# Side-chain replacements in a nanobody against a glucose PTS transporter subunit

Target, glucose PTS transporter subunit EIIB from Lactobacillales: TEYTDREVQYKKTGGYDAPGILAALGGQENIQAIDNCITRLRLVLADANKVDDDKLKQLGALGVVHLDAQNVQVIIGTKVTTVRNQLEMILG

Starting nanobody: QVQLQESGGGLVQAGGSLRLSCAGSGRLSDNYEVAWFRQAPGKEREFVSSIDLKRGQRVYRDSVKGRFTIARDNAANAVYLQMNSLKPEDTAVYYCAAEDWSERAAYWGQGTQVTVSS

Predicted structure:
Amino acid sequence: TEYTDREVQYKKTGGYDAPGILAALGGQENIQAIDNCITRLRLVLADANKVDDDKLKQLGALGVVHLDAQNVQVIIGTKVTTVRNQLEMILG
Amino acid sequence: QVQLQESGGGLVQAGGSLRLSCAGSGRLSDNYEVAWFRQAPGKEREFVSSIDLKRGQRVYRDSVKGRFTIARDNAANAVYLQMNSLKPEDTAVYYCAAEDWSERAAYWGQGTQVTVSS
């Protein structure tokens, strides 16, 4: 429905759709480790080929850097700590 | 521990250029990410650009891409932001920030004013 579509697009004030970002990273089971720096998430993934770069950018990512088959950086910008914390809450 | 100092701000006419510099008092090793942010009065601070010093990999917000360039100056232990084709909407206080990937502490400069007149 319309409600679900609007929830996926959290770009209006620098907010991010953490569940959508997680899905674009290949889902919860694909995440082995996550941390961040000043603007970037640093992810260790089971399979970096599952990352949907275009969807991440649609969800507000400023860039996606594939370092190798397991290591990916996602540039979030100002809200990186907020996004990291929201992802960690979902990952438990 | 690193202290950051921005310089190069000022008043410039639209279409003009400025170069901002972010100099570190301590060594900015390859393990740092350095980023520029800006904040206009009454607005939230927003991302402008970043560079991963180990790989030289650069990212820009869409509205400045093609106009701004971030780069490292090893000789000066600094990172600069070359700003070309400036517009009035680029008017803001520009902040430099840095964080080492192995540390959980970010370092911020005090900011430098950039004013672009029409």

The site centered on the target's Cys37–Ile38–Thr39 loop and the adjoining Arg40, flanked by strand residues including Asp35, Arg42, Val65, Leu67, Gln73 and Ile75. All structures and outcomes here were computed, and none was tested experimentally. Numbering runs sequentially along each chain, not by an antibody scheme, and every replacement was in the binder.

## Glu33 to Ile, Ile51 to Val

Glu33 in CDR1 hydrogen-bonded to the target's Ile38 backbone and Thr39, and formed a salt bridge with Arg40. Ile51 in CDR2 only grazed that arginine.

This candidate was predicted to bind far more weakly than the starting design and was dropped. No reliable pose emerged. Losing Glu33's polar network was a plausible cause, but the two replacements were not separated.

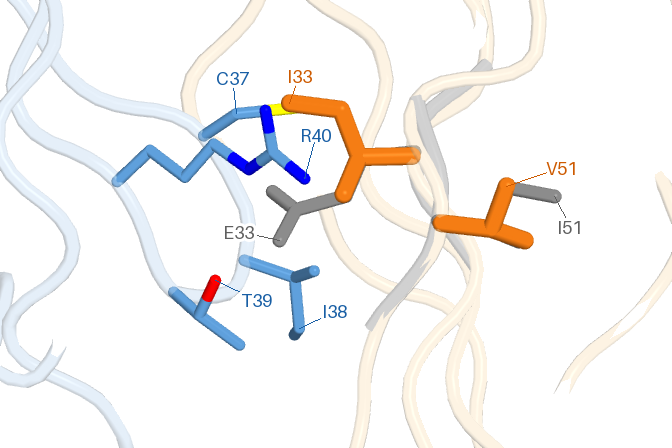
Glu33 to Ile and Ile51 to Val overlaid on the earlier pose near target Cys37 to Arg40, with old side chains gray, new ones orange and target residues blue. Here and below, any dashes link polar atoms that lie close in one sampled model; the text counts only contacts that most of the models share.

## Arg55 to Tyr, Gln57 to Thr

In CDR2, Arg55 rested against target Leu67. Gln57 lay on target Val65 and hydrogen-bonded to Arg40 through both backbone and side chain.

Predicted binding improved, making this the best design so far. Tyr55 and Thr57 kept the same partners. An aromatic ring may suit leucine better than a charged chain does, and compact threonine may hold its hydrogen bond more steadily.

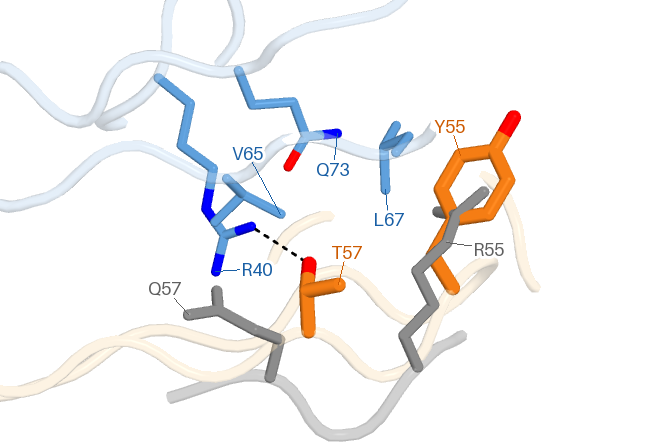
Arg55 to Tyr and Gln57 to Thr with target Arg40, Val65, Leu67 and Gln73.

## Ser29 to Thr, Arg104 to Lys

Ser29 in CDR1 had no lasting target contact. Arg104 in CDR3 now formed a salt bridge with target Asp35, while lying near the like-charged Arg84.

The candidate likely ranked alongside the best design so far and was not kept. Thr29 stayed unengaged. Lys104 added a hydrogen bond to the target's Asn36 backbone but preserved both the attraction and the repulsion, which may explain the tie.

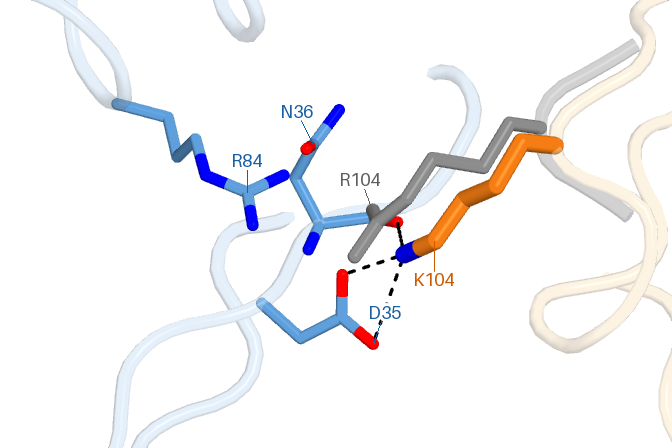
Arg104 to Lys with target Asp35, Asn36 and Arg84.

## Val59 to Tyr, Trp101 to Met

Val59 in CDR2 touched target Ile75, and Trp101 in CDR3 covered target Asn36, Cys37, Arg40 and Arg42.

The variant was expected to lose affinity and was set aside. Tyr59 additionally reached target Leu62 and Gly63, while Met101 gained Asp35 but left Arg40. The binder's Phe47 also lost target Ile75. Methionine may have been a poor substitute for a broad ring against arginines, though either replacement could have been responsible.

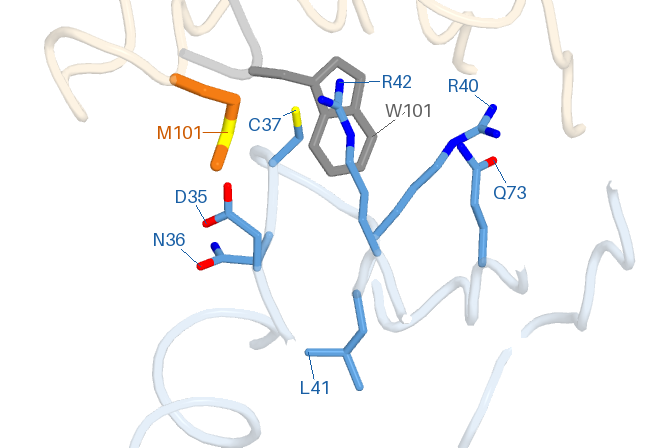
Trp101 to Met with target Asp35, Asn36, Cys37, Arg40 and Arg42.

## Thr57 to Trp

Thr57 hydrogen-bonded to target Arg40 and sat against Val65.

With tryptophan, the modelled hold on the target was far looser, and threonine stayed. The complex could not be placed with confidence. The large ring probably did not fit, and it lacked threonine's hydroxyl for accepting a bond from arginine.

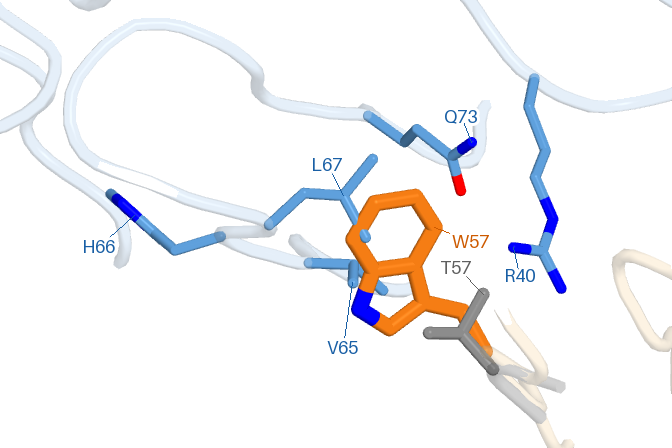
Thr57 to Trp overlaid on the earlier pose near target Arg40, Val65 and Leu67.

## Ala97 to Val

Ala97, at the base of CDR3, touched target Ile38.

The valine variant was predicted to bind much less strongly than the best design so far and was discarded. Val97 still met Ile38, but the binder's Phe47 lost target Ile75. Even this small increase in bulk may have shifted how the loop was seated.

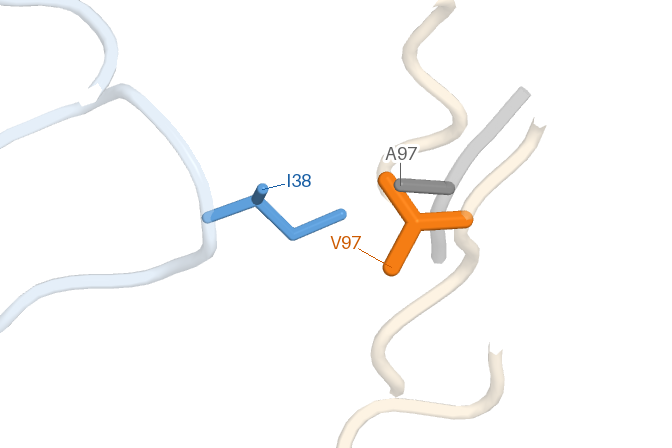
Ala97 to Val with target Ile38.

## Thr57 to Ile, Glu99 to Thr

Thr57 contacted target Arg40 and Val65. Glu99 in CDR3 lay against target Cys37 and Ile38 and hydrogen-bonded to the Ile38 backbone.

Computed binding deteriorated sharply, and neither replacement was kept. No dependable pose was found. Isoleucine has no hydroxyl and threonine lacks glutamate's reach, so either or both could have broken a polar anchor.

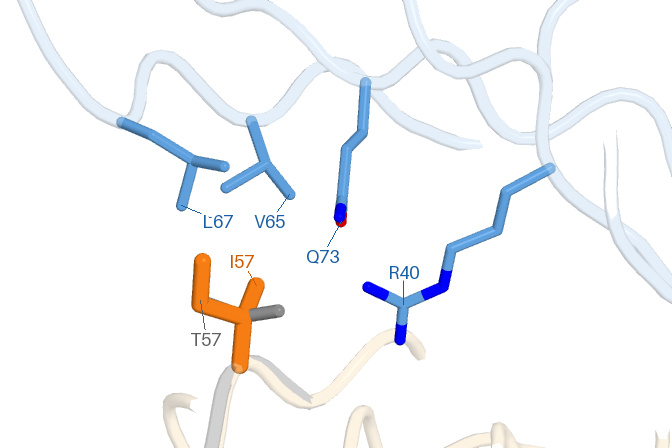
Thr57 to Ile overlaid on the earlier pose near target Arg40, Val65 and Leu67.

## Arg58 to Ala

Arg58 in CDR2 made only marginal contact with target Arg40.

With alanine, the binder was predicted to rank higher and became the best design so far. Ala58 remained peripheral, but the binder's Ser50 gained a hydrogen bond to target Thr39. Removing a positive charge near Arg40 may have helped CDR2 settle.

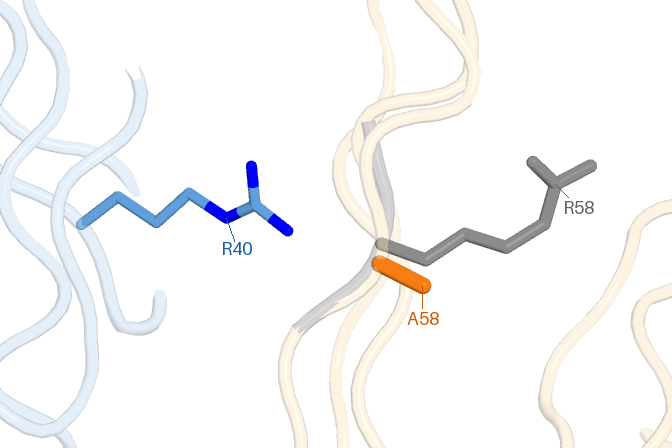
Arg58 to Ala with target Arg40.

## Ser50 to Lys

Ser50 in CDR2 hydrogen-bonded to target Thr39 and Arg40.

The lysine variant was expected to lose a great deal of affinity and was not pursued. Its pose was uncertain. A long, positive side chain probably crowded the space that serine occupied and repelled Arg40.

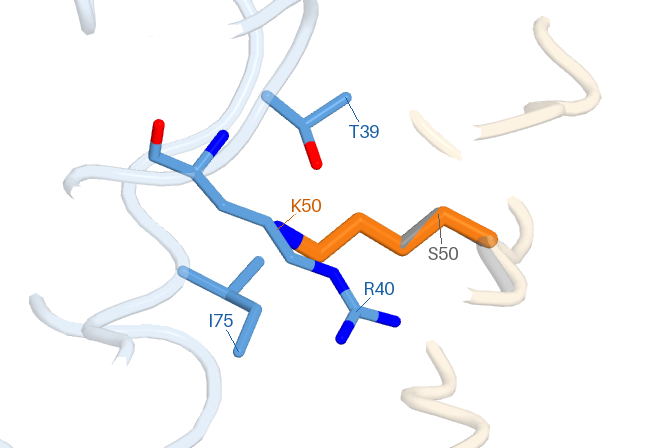
Ser50 to Lys overlaid on the earlier pose near target Thr39, Arg40 and Ile75.

## Thr57 to Gln

This replacement restored the starting residue where threonine touched target Val65 and bonded to Arg40.

The predicted hold was looser, so Thr57 remained. Gln57 kept Val65 and its backbone bond to Arg40 but lacked the side-chain bond. The binder's Asp52 gained a salt bridge with target Arg42, while Ala97 lost target Ile38 and Trp101 lost Arg40. Threonine therefore probably contributed to the earlier paired gain.

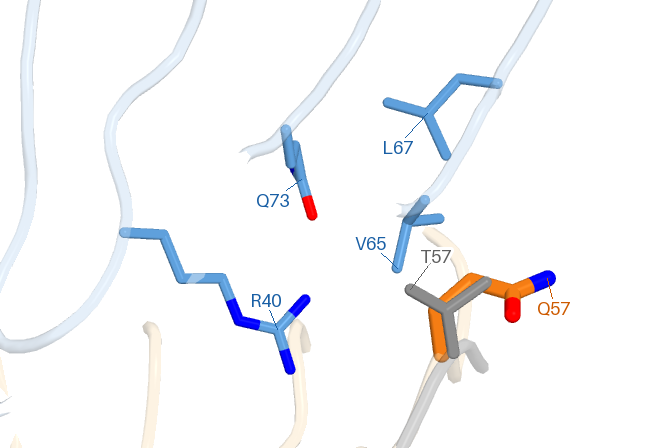
Thr57 to Gln with target Arg40, Val65, Leu67 and Gln73.

## Asp52 to Trp

Asp52 in CDR2 hydrogen-bonded to target Gln73.

The candidate was modelled as binding far less strongly than the best design so far and was dropped. It had no convincing pose. Tryptophan presumably forfeited the bond, and its bulk may also have been hard to accommodate.

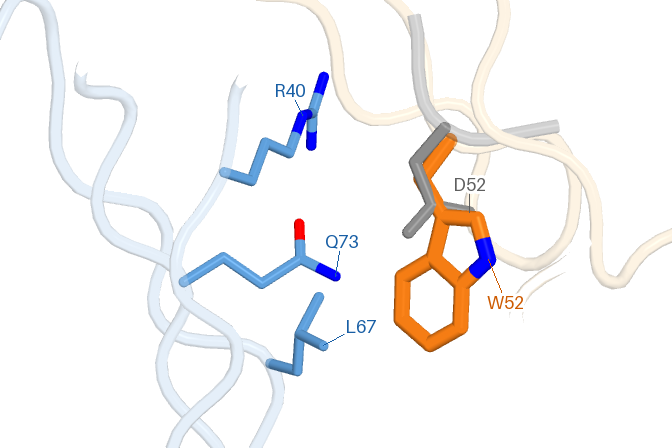
Asp52 to Trp with target Arg40, Leu67 and Gln73.

## Asp100 to Lys

Asp100 in CDR3 just brushed target Cys37.

Predicted binding held roughly steady, and aspartate was retained. Lys100 stayed marginal. The binder's Phe37 gained target Ile38 and its Ser102 bonded to target Asp35, while the Ser50 bond to target Thr39 and the Arg104 bridge to Asp35 disappeared. Tolerance of a charge reversal suggested that this position's charge mattered little.

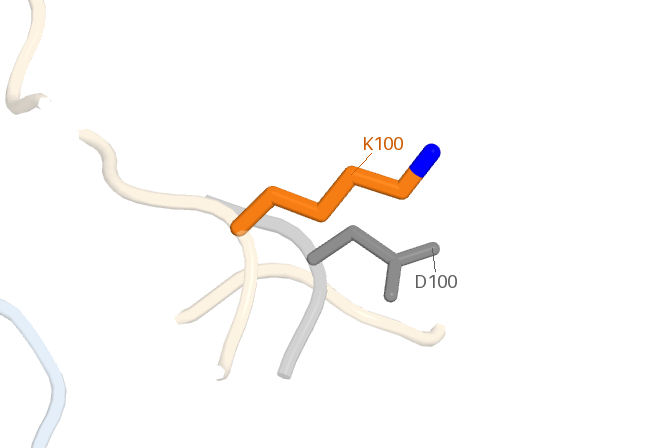
Asp100 to Lys, with no target residue close enough to draw.

## Asp52 to Gly, Arg104 to Phe

Asp52 bonded to target Gln73, and Arg104 paired with target Asp35 near Arg84.

This candidate likely ranked far below the best design so far and was discarded. No trustworthy pose resulted. Neither new residue could make its predecessor's polar contact, and glycine may have loosened CDR2, but their shares of the loss were unknown.

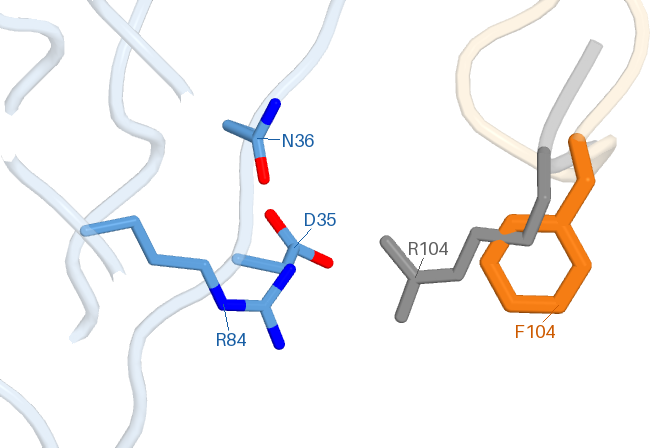
Arg104 to Phe with target Asp35, Asn36 and Arg84.

## Ala35 to Phe, Ala97 to Leu

The binder's Ala35 in CDR1 lay at the fringe of target Ile38 and Thr39, and Ala97 touched Ile38.

The variant was predicted to lose much of its affinity, and both alanines stayed. The pose was unresolved. As with Val97, larger side chains probably took up room that the target's loop needed.

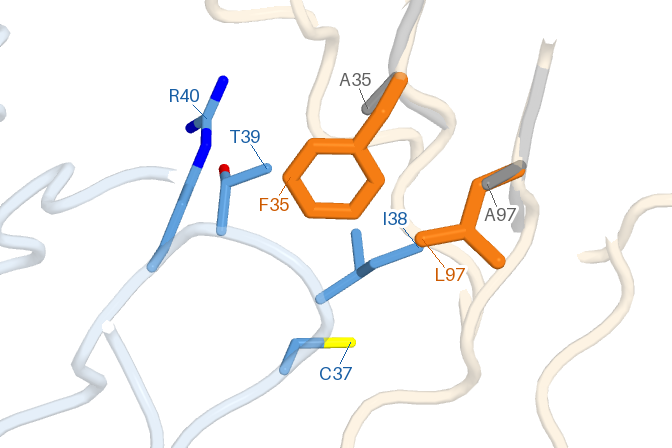
Ala35 to Phe and Ala97 to Leu overlaid on the earlier pose near target Cys37 to Arg40.

## Lys54 to Arg, Asp100 to Asn

Lys54 in CDR2 had no consistent target contact, and Asp100 only skimmed target Cys37.

The modelled hold tightened, and this became the best design so far. Both new residues stayed peripheral. The binder's Phe37 gained target Ile38, but that had also happened with Lys100 without benefit. The contacts did not explain the gain, and neither replacement could be credited alone.

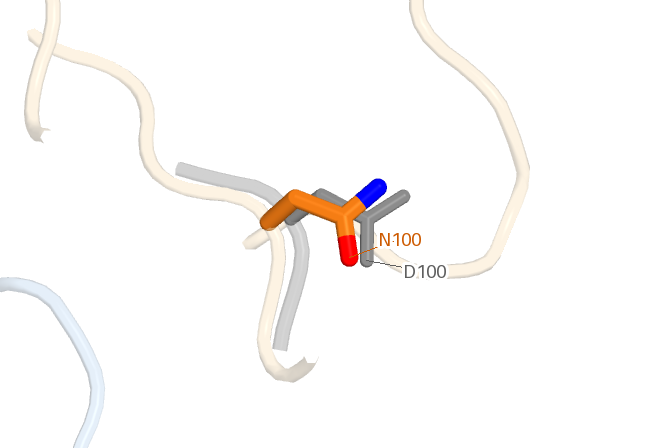
Asp100 to Asn, with no target residue close enough to draw.

## Ile51 to Ala

Ile51 in CDR2 scarcely reached target Arg40.

The alanine variant was predicted to bind far more weakly than the best design so far and was not kept. Ala51 remained marginal, yet the binder's Trp101 lost target Asn36 and Arg40. Isoleucine probably supported the nanobody's own structure, so Val51 may also have contributed to the first candidate's loss.

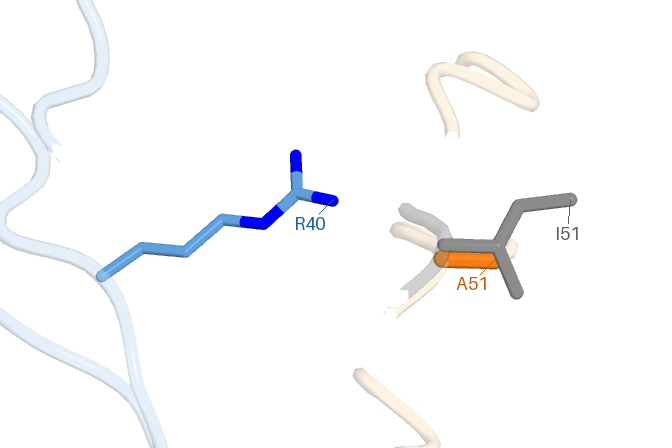
Ile51 to Ala with target Arg40.

## Tyr55 to Val, Ala106 to Leu

Tyr55 rested on target Leu67, and Ala106 in CDR3 was barely within reach of target Ile38.

Computed binding fell steeply, and the pair was dropped. Val55 kept Leu67, while Leu106 and the binder's Ala35 now pressed on Ile38. However, the binder's Phe37 lost target Thr39, Phe47 lost Ile75, and Ser50 lost its backbone bond to Arg40. Crowding at Ile38 or reduced coverage of Leu67 may have shifted the interface.

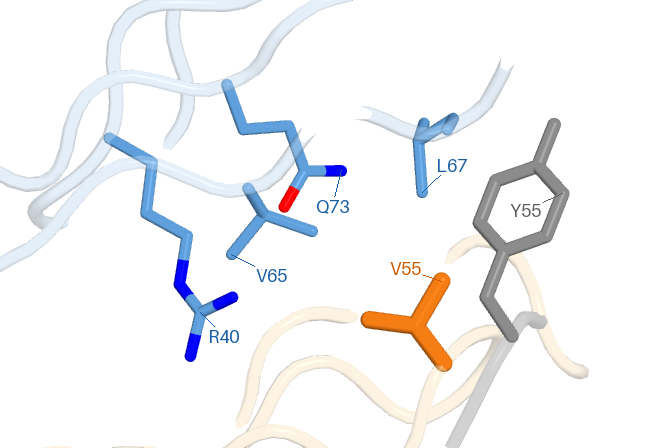
Tyr55 to Val with target Arg40, Val65, Leu67 and Gln73.

## The resulting design

The best design overall carried Lys54 to Arg, Arg55 to Tyr, Gln57 to Thr, Arg58 to Ala and Asp100 to Asn. It was predicted to bind far better than the start, with a confidently modelled interface.

Final sequence: QVQLQESGGGLVQAGGSLRLSCAGSGRLSDNYEVAWFRQAPGKEREFVSSIDLRYGTAVYRDSVKGRFTIARDNAANAVYLQMNSLKPEDTAVYYCAAENWSERAAYWGQGTQVTVSS

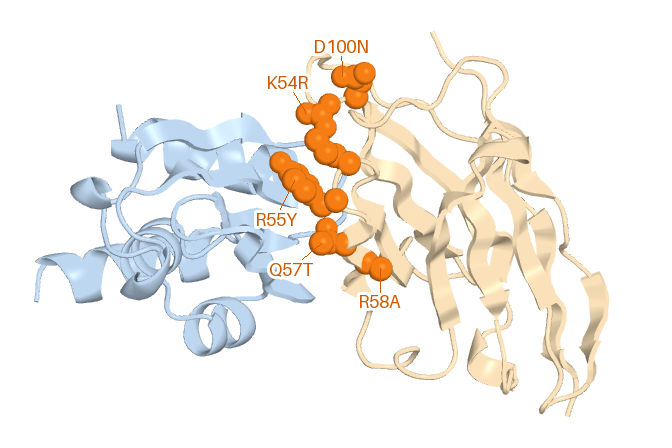
The final complex, with the target pale blue, the binder pale orange and side chains that differ from the start as orange spheres.

## What this target wants from a binder

The predictions favored short or acidic polar groups around the target's Cys37 to Arg40 segment. Binder Glu33 and Glu99 bonded to the loop backbone, Glu33 paired with Arg40, and Ser50 and Thr57 offered that arginine compact hydroxyl-bearing partners. Nearby, Asp52 bonded to target Gln73. The glutamates were only replaced in pairs with other residues, so their individual importance remained inferred.

Nonpolar contacts surrounded these bonds. The binder's framework Phe37 and Trp108 met target Ile38, Phe47 and Val59 met Ile75, Tyr55 covered Leu67, and Trp101 lay against Arg40 and Arg42. Alanine was favored at binder position 97 and, less certainly, at 35 and 106, leaving room for target Ile38.

The predictions argued against bulk at binder positions 50, 52, 57 and 97, positive charge near target Arg40 at 50 or 58, and shrinking Ile51. Peripheral positions 29, 54 and 100 accepted the changes tried. Extra contacts alone did not improve predicted binding, and the favored designs preserved the polar network around the target's loop.